The target is a DinB-like domain-containing protein from Cytophagales.

Target sequence: MRKPFENEFPDGKYFSFYIEKVESQNVIEVLTVQKDVVKNLYKNLSEEQKMYRYAVGKSTPQQILGHLTDTERIFGYRALAIARGEKQSLPSFDENEYMDASDFNEQPFESLLEQYRLVRESSIALFSSFSEEVASRIGIANGNAVSARALVWMIAGHERHHLNILKERYNIA

Starting minibinder sequence: MKKDLKKIFKEFVYYIAFKLKKKLMKKFGDNDDFGGDPLDDILDQFVEALIKIWNEIFGIDSESKK

Backbone model:
Amino acid sequence: MRKPFENEFPDGKYFSFYIEKVESQNVIEVLTVQKDVVKNLYKNLSEEQKMYRYAVGKSTPQQILGHLTDTERIFGYRALAIARGEKQSLPSFDENEYMDASDFNEQPFESLLEQYRLVRESSIALFSSFSEEVASRIGIANGNAVSARALVWMIAGHERHHLNILKERYNIA
Amino acid sequence: MKKDLKKIFKEFVYYIAFKLKKKLMKKFGDNDDFGGDPLDDILDQFVEALIKIWNEIFGIDSESKK
Repeated sequence: MRKPFENEFPDGKYFSFYIEKVESQNVIEVLTVQKDVVKNLYKNLSEEQKMYRYAVGKSTPQQILGHLTDTERIFGYRALAIARGEKQSLPSFDENEYMDASDFNEQPFESLLEQYRLVRESSIALFSSFSEEVASRIGIANGNAVSARALVWMIAGHERHHLNILKERYNIA
Repeated sequence: MKKDLKKIFKEFVYYIAFKLKKKLMKKFGDNDDFGGDPLDDILDQFVEALIKIWNEIFGIDSESKK
């Protein structure tokens, strides 16, 4: 699945911030490789590393793992709905409210990692079924015109952003 | 004591950035999923710039600029 054209997502919104972090022409391959990167990274974390915050109000790596999965579920749903011809504007979600309502740091780490794996495998299966025509379909998410393809690229780019943050701020690579 | 001041300053500027992020998201977060990641990145860069300026002014444990 190729990179979205500029007319497949809103100009001047956060989409470019994430999409430009993906350095491949095939996002399905990126999602497959990044799954293994995330799994291997997290398997090697100590308990102290899992709970580390580099500053007040910043997430722990364990919270970031849950957040990656939540974001993939939401964006995966949007990609599905648009691929199926949904015409209604799909609702926004507030990631800060989801994080505040979450108990990720109190959940078993292995459960979070398994949820991440299962969601990613489901996503890859779904997105691999999208033809060029299906991936190019435009829908409305939070009032913005966006393609199913762009939402798939958002999943990959959003995860790349957090991998970069884990390396740069948490010294986890 | 200088180490304590450096730590207090770092914690203070991160706290200000955290409060500022919350106010900006509440006032100017439109109904899209502007999830705060771009804003976090900008605010973290701003915090790092302030910490660099602090270290240059006070000269505390700063490495050679290379």

All structures and binding outcomes here come from computation, and none has been measured.

## Step 1: positions 14, 30, 33 and 40

The starting binder is the first template, meaning the best design so far. Does it gain or lose affinity with tyrosine 14 to methionine, aspartate 30 to asparagine, aspartate 33 to serine and aspartate 40 to glutamine?

It is predicted to lose affinity, and the template stays. In the template's first helix, Tyr14 rests against target Tyr54, Ala55 and Lys58; in its second, Asp40 forms a salt bridge with that lysine. Loop residues Asp30 and Asp33 make little contact. The variant cannot be placed reliably, and no single mutation can be blamed.

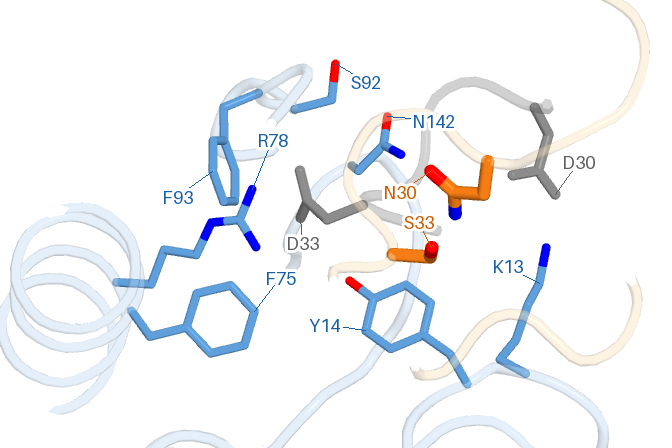
Aspartate 33 to serine and aspartate 30 to asparagine, overlaid on the earlier pose near target Tyr14, Arg78 and Phe93, with old side chains gray, new ones orange and target residues blue. Here and below, any dashes link polar atoms that lie close in one sampled model; the discussion ignores those that don't recur across predictions.

## Step 2: position 40

Suppose aspartate 40 to glutamine is the only mutation. Would the binder be poorer?

Yes, poorer by prediction, so the template stands. Glutamine can donate and accept hydrogen bonds but has no charge to pair with target Lys58. Losing that salt bridge probably explains why the binding position becomes uncertain.

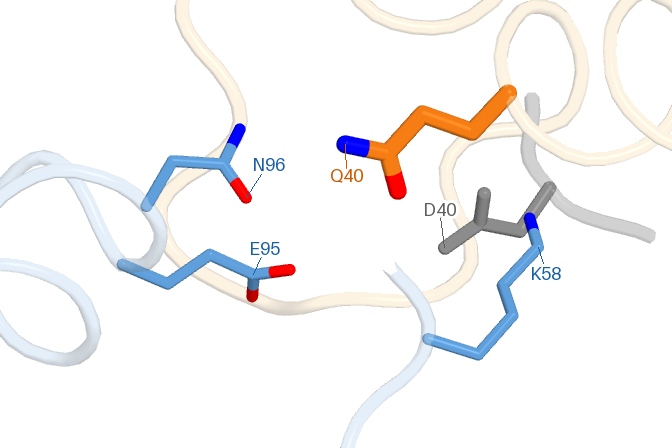
Aspartate 40 to glutamine, with target Lys58, Glu95 and Asn96.

## Step 3: positions 30, 32, 33 and 54

Is binding better after aspartate 30 to lysine, aspartate 32 to asparagine, aspartate 33 to glutamate and tryptophan 54 to phenylalanine?

No, it is computed to be worse, and the mutations are dropped. The binder's Asp32 lies against target Tyr14, which Asp33 only grazes; Asp30 and the second helix's Trp54 have no stable partner. The loop becomes less negative and the helix loses bulk, but without a dependable model of the complex the cause stays open.

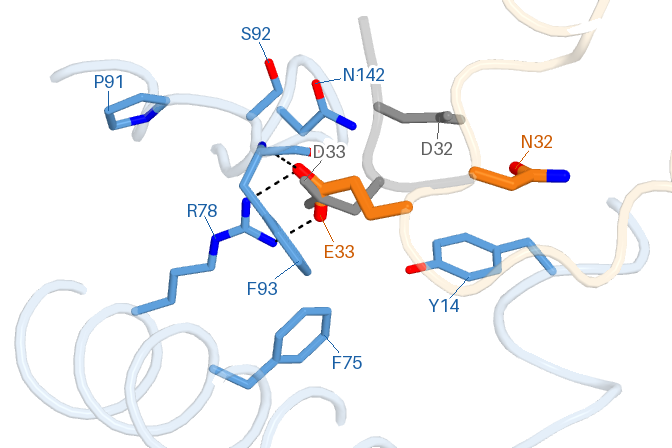
Aspartate 33 to glutamate and aspartate 32 to asparagine, with target Tyr14, Arg78 and Phe93.

## Step 4: positions 40 and 41

With aspartate 40 to glutamine and aspartate 41 to phenylalanine, the variant binds about as well as the template. True or false?

False; it is predicted to bind worse and is set aside. The binder's Asp41 sits against target Phe17, a plausible partner for another ring. However, the charge facing target Lys58 is gone again and no clear binding position emerges. The phenylalanine does not rescue that loss, and its own effect is unknown.

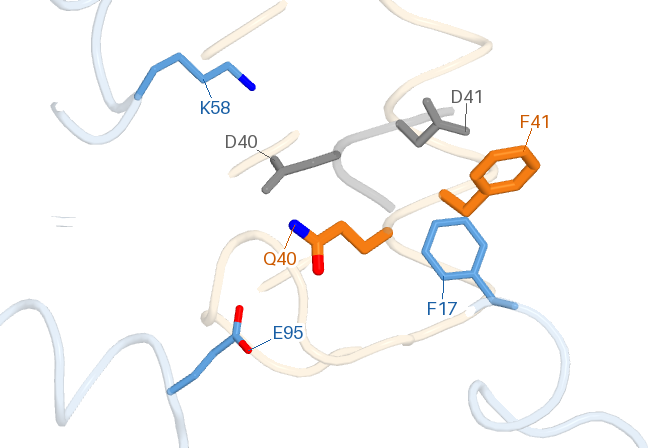
Aspartate 40 to glutamine and aspartate 41 to phenylalanine, overlaid on the earlier pose beside target Phe17 and Lys58.

## Step 5: position 36

Does glycine 36 to alanine make the binder hold the target more tightly?

No, about as tightly in the model, so glycine stays. Both residues, early in the binder's second helix, merely brush target Glu95. The added methyl group seems to fit without finding anything useful to touch.

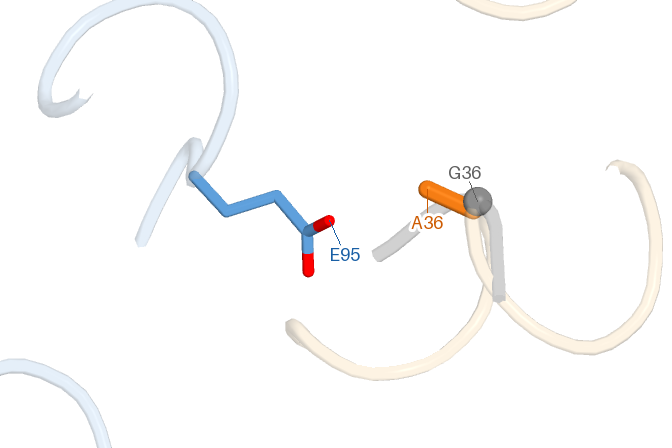
Glycine 36 to alanine, with target Glu95.

## Step 6: positions 32 and 37

Is affinity gained or lost with aspartate 32 to asparagine and aspartate 37 to asparagine?

The prediction is a loss, and the template remains. The binder's Asp32 touches target Tyr14, while Asp37, in the second helix, hydrogen-bonds to target Tyr18, His158 and His162. The amides keep roughly the same shapes, yet the variant has no convincing placement. That suggests a carboxylate matters at one or both positions.

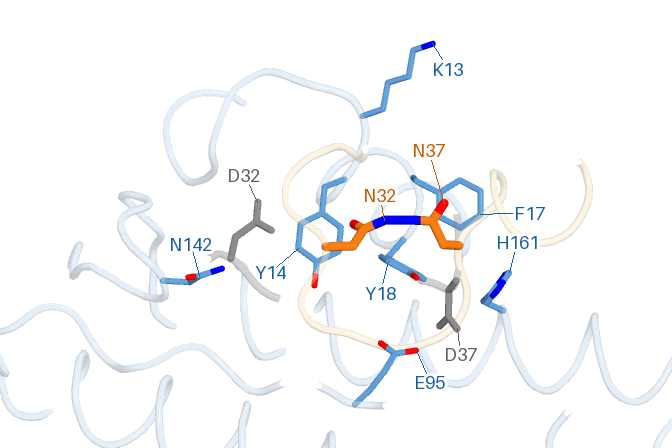
Aspartate 37 to asparagine and aspartate 32 to asparagine, with target Tyr14, Tyr18 and His161.

## Step 7: position 48

Suppose the binder carries glutamate 48 to lysine. Would it be poorer?

Yes, a poorer binder is expected, and lysine is not kept. Glu48, in the second helix, leans on target Arg169 and forms a salt bridge with it. Reversing the charge probably turns attraction into repulsion, though the modelled complex is too uncertain to show this.

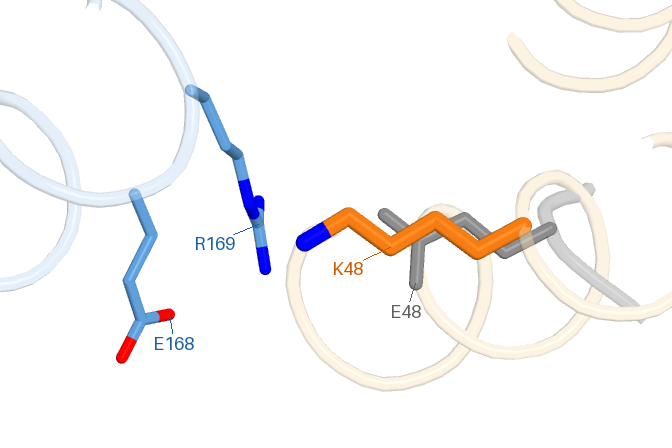
Glutamate 48 to lysine, with target Glu168 and Arg169.

## Step 8: position 33

Is binding better after aspartate 33 to tyrosine?

Not better; the prediction is about unchanged, as is the template. Like the aspartate, the new ring hardly reaches target Tyr14. Elsewhere, binder Lys21 and Lys22 pair with target Glu95 and Asp100, and binder Asp30 meets target Tyr14, while binder Asp44 stops packing against target Tyr54. These shifts bring no clear net benefit.

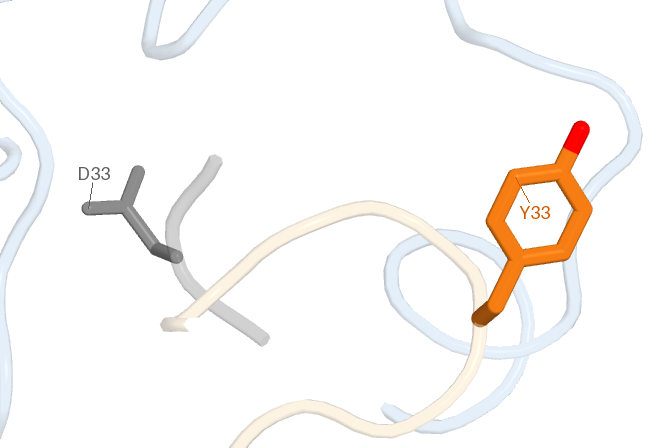
Aspartate 33 to tyrosine, with the old binder overlaid on the new pose and no target residue near enough to draw.

## Step 9: positions 37 and 38

A variant with aspartate 37 to glutamate and proline 38 to phenylalanine binds about as well as the template. True or false?

False; it is predicted to bind better and becomes the template. Binder Glu37 retains the hydrogen bonds to target Tyr18, His158 and His162, and adds bonds to His67 and, through its backbone, Glu95. Its extra methylene plausibly carries the carboxylate further among the histidines, despite the nearby negative charge of Glu95.

Binder Phe38 lies against target Phe17, as the proline did, and the binder's loop now brings Asp33 to target Phe75 and Phe34 to target Tyr18. The two mutations arrive together, so neither can take sole credit.

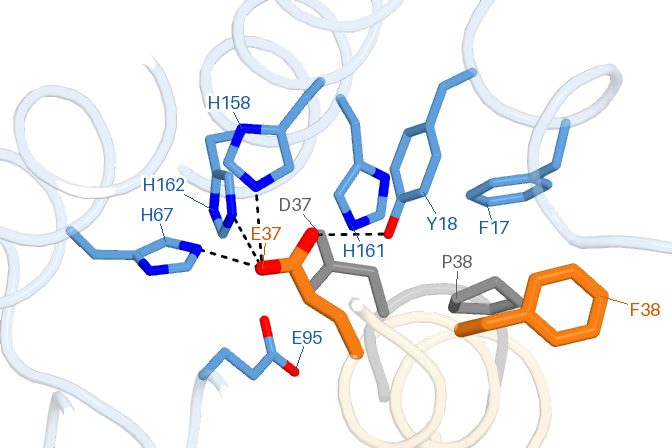
Aspartate 37 to glutamate and proline 38 to phenylalanine, with target Phe17, Tyr18, His67, His158 and His162.

## Step 10: position 33

Does aspartate 33 to glutamate give tighter binding than the new template?

Yes, tighter by computation, and it is carried forward. Binder Asp33 now forms a salt bridge with target Arg78 and hydrogen-bonds to target Tyr14 and the Phe93 backbone. Glutamate preserves these and reaches target Asn142, while giving up Phe75 and a backbone bond to Tyr14. Binder Asp41 also leaves target His161.

The longer chain may serve the same polar partners more comfortably. This mutation was also part of step 3, so a group's result need not hold for one member on a different template.

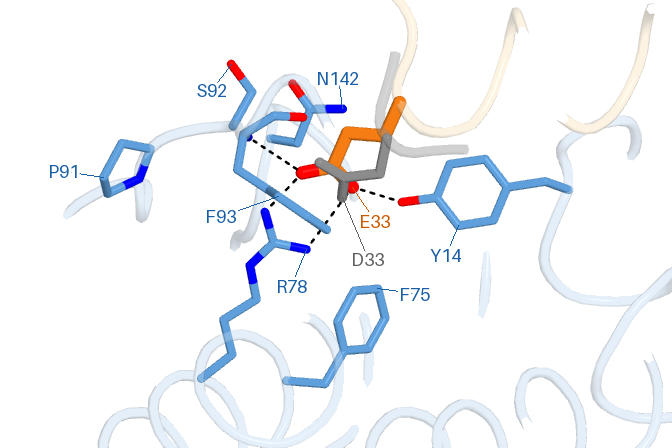
Aspartate 33 to glutamate, with target Tyr14, Arg78, Phe93 and Asn142.

## Step 11: positions 18, 34, 44 and 48

Does affinity rise or fall with phenylalanine 18 to leucine, phenylalanine 34 to serine, aspartate 44 to phenylalanine and glutamate 48 to lysine?

Predicted affinity falls sharply, and the template stays. Binder Phe18, in the first helix, covers target Val56 and Gly57. The loop's Phe34 nestles among target Tyr14, Tyr18, Thr71, Phe75, Phe93, Glu95 and His158. Binder Asp44 hydrogen-bonds to target Tyr54 and pairs with Lys58 and Arg169, sharing the arginine with binder Glu48.

No credible complex remains. Removing a well-packed ring and two paired acids could account for this, though their shares cannot be separated.

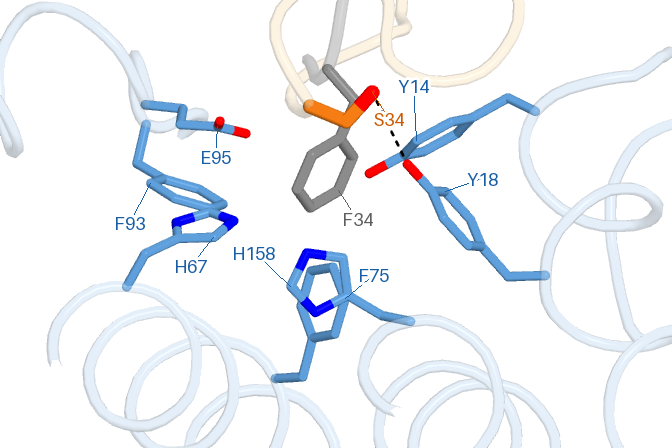
Phenylalanine 34 to serine, with target Tyr14, Tyr18, Phe75 and Phe93.

## Step 12: positions 18 and 34

Suppose the mutations are phenylalanine 18 to leucine and phenylalanine 34 to threonine. Would the binder be poorer?

Yes, poorer in the model, so the template is retained. Binder Leu18 still covers target Val56 and Gly57, but Thr34 keeps only target Tyr14 from its largely aromatic pocket. Binder Glu33 and Phe38 gain contacts with target Asn142 and Lys13, while bonds from binder Asp32, Glu33 and Glu37 to target Lys13, Phe93 and Glu95 disappear. The underfilled pocket is the likelier cause.

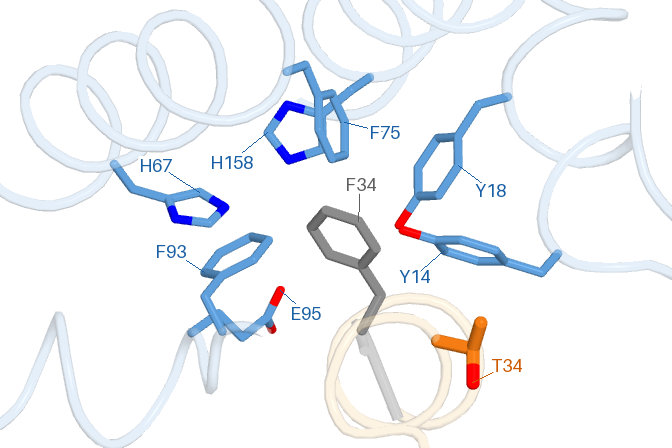
Phenylalanine 34 to threonine, with target Tyr14, Tyr18, Phe75 and Phe93.

## Step 13: position 48

Is binding better after glutamate 48 to aspartate?

Better, yes, as predicted, and this becomes the template. Binder Asp48 keeps the salt bridge to target Arg169 without packing against it. Binder Asp32 loses its pairing with target Lys13, and binder Glu37 its backbone bond to target Glu95. A shorter acid may give up less freedom on binding, but the contacts do not explain the gain.

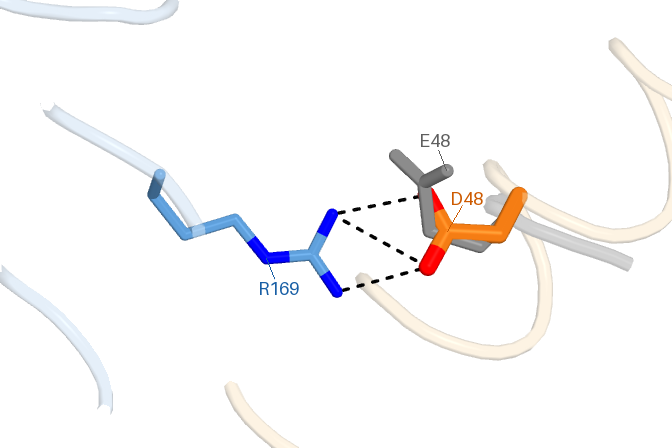
Glutamate 48 to aspartate, with target Arg169.

## Step 14: positions 18, 25, 38 and 45

Phenylalanine 18 to leucine, methionine 25 to leucine, phenylalanine 38 to leucine and glutamine 45 to lysine together leave binding about the same. True or false?

False; computed binding improves, and all four enter the template. Binder Leu18 keeps target Val56 and Gly57. Leu25 in the first helix and Lys45 in the second only skim target Asn96 and Arg169, like their predecessors.

The clearest change is at binder position 38: phenylalanine touched target Lys13 and Phe17, whereas leucine settles against Tyr14, Phe17 and Tyr18. Binder Asp32 also regains target Lys13. The branched side chain may fit those rings better, although it is not tested alone.

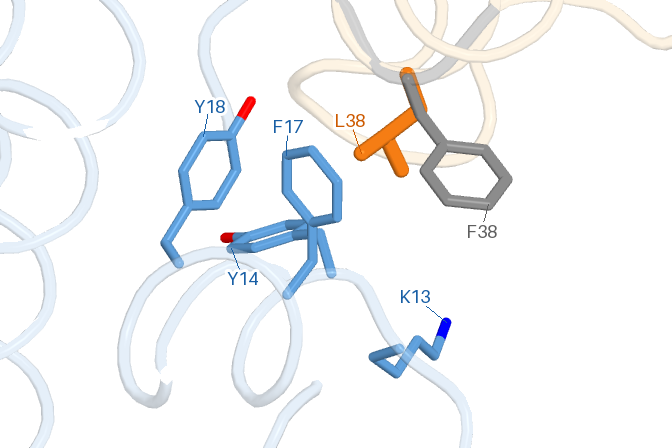
Phenylalanine 38 to leucine, with target Lys13, Tyr14, Phe17 and Tyr18.

## Step 15: positions 33 and 44

Does a variant with glutamate 33 to valine and aspartate 44 to phenylalanine bind more tightly than the template?

No, far less tightly by prediction, and it is discarded. Valine cannot reproduce binder Glu33's bonds to target Tyr14, Arg78 and the Phe93 backbone. Nor can phenylalanine replace binder Asp44's bonds to target Tyr54, Lys58 and Arg169. The variant has no trustworthy placement, and either loss could be responsible.

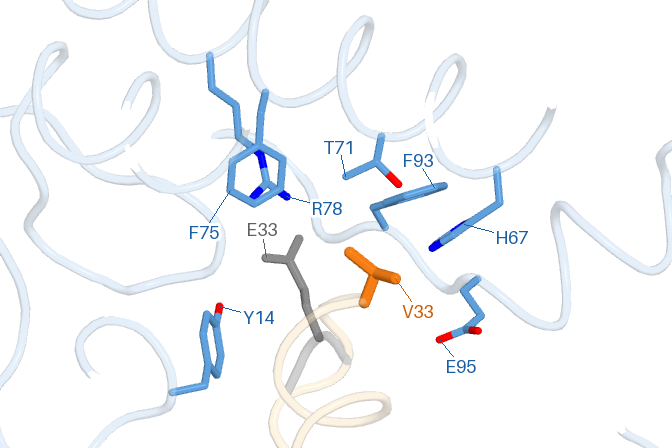
Glutamate 33 to valine, with target Tyr14, Arg78 and Phe93.

## Step 16: positions 31 and 41

Is affinity gained or lost with asparagine 31 to glycine and aspartate 41 to tyrosine?

Neither, according to the prediction, so the template stays. In the binder's loop, Asn31 grazes target Asn142, whereas Gly31 bonds to it through the backbone. Binder Tyr41 keeps target Phe17 and adds His161, and binder Glu37 recovers its backbone bond to target Glu95. However, binder Lys45 approaches the like-charged target Arg169, and binder Asp32 leaves target Tyr14. The gains and losses may cancel.

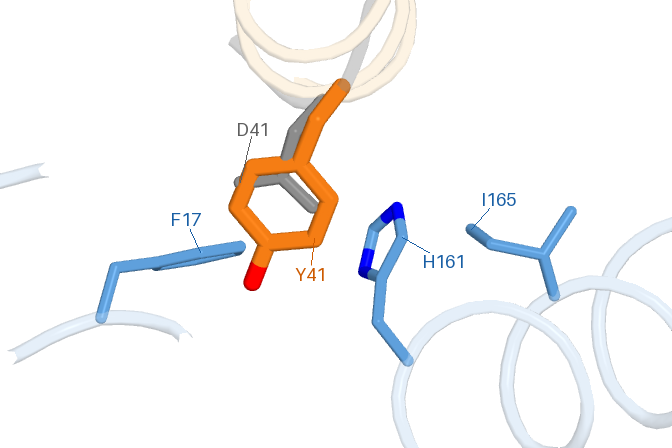
Aspartate 41 to tyrosine, with target Phe17, His161 and Ile165.

## What the predictions favor

The best design is the template from step 14, predicted to bind far better than the start, with a confidently modelled interface. It carries Leu18, Leu25, Glu33, Glu37, Leu38, Lys45 and Asp48.

Final sequence: MKKDLKKIFKEFVYYIALKLKKKLLKKFGDNDEFGGELLDDILDKFVDALIKIWNEIFGIDSESKK

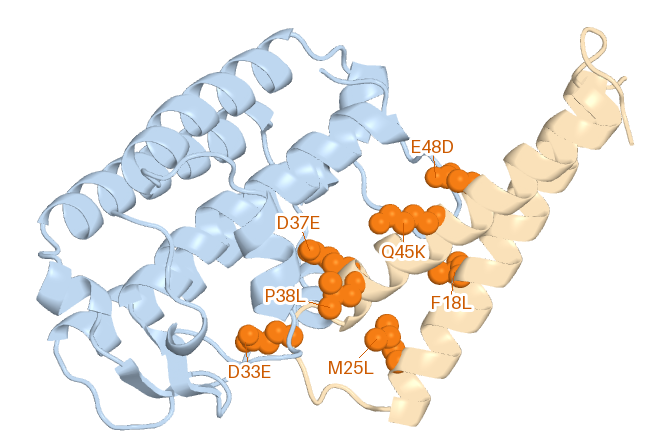
The whole final complex, with the target pale blue, the binder pale orange and side chains that differ from the start as orange spheres.

The predictions favor acids facing the target's basic and polar groups. Binder Glu33 meets target Arg78 and Tyr14, Glu37 meets the histidine cluster and Tyr18, and Asp32 meets Lys13. Along the second helix, Asp40, Asp44 and Asp48 engage target Lys58 and Arg169.

They also favor a large ring at binder position 34 to fill the aromatic pocket, with leucine at 38 against the neighboring rings. The first helix adds Tyr14 against target Tyr54, Ala55 and Lys58, and Leu18 over target Val56 and Gly57.

The clearest things to avoid are neutralizing binder position 40 and reversing the charge at 48. Small polar residues at 34, phenylalanine at 44, valine at 33 and asparagine at 32 or 37 also look unfavorable, though each appears only in combination with other mutations.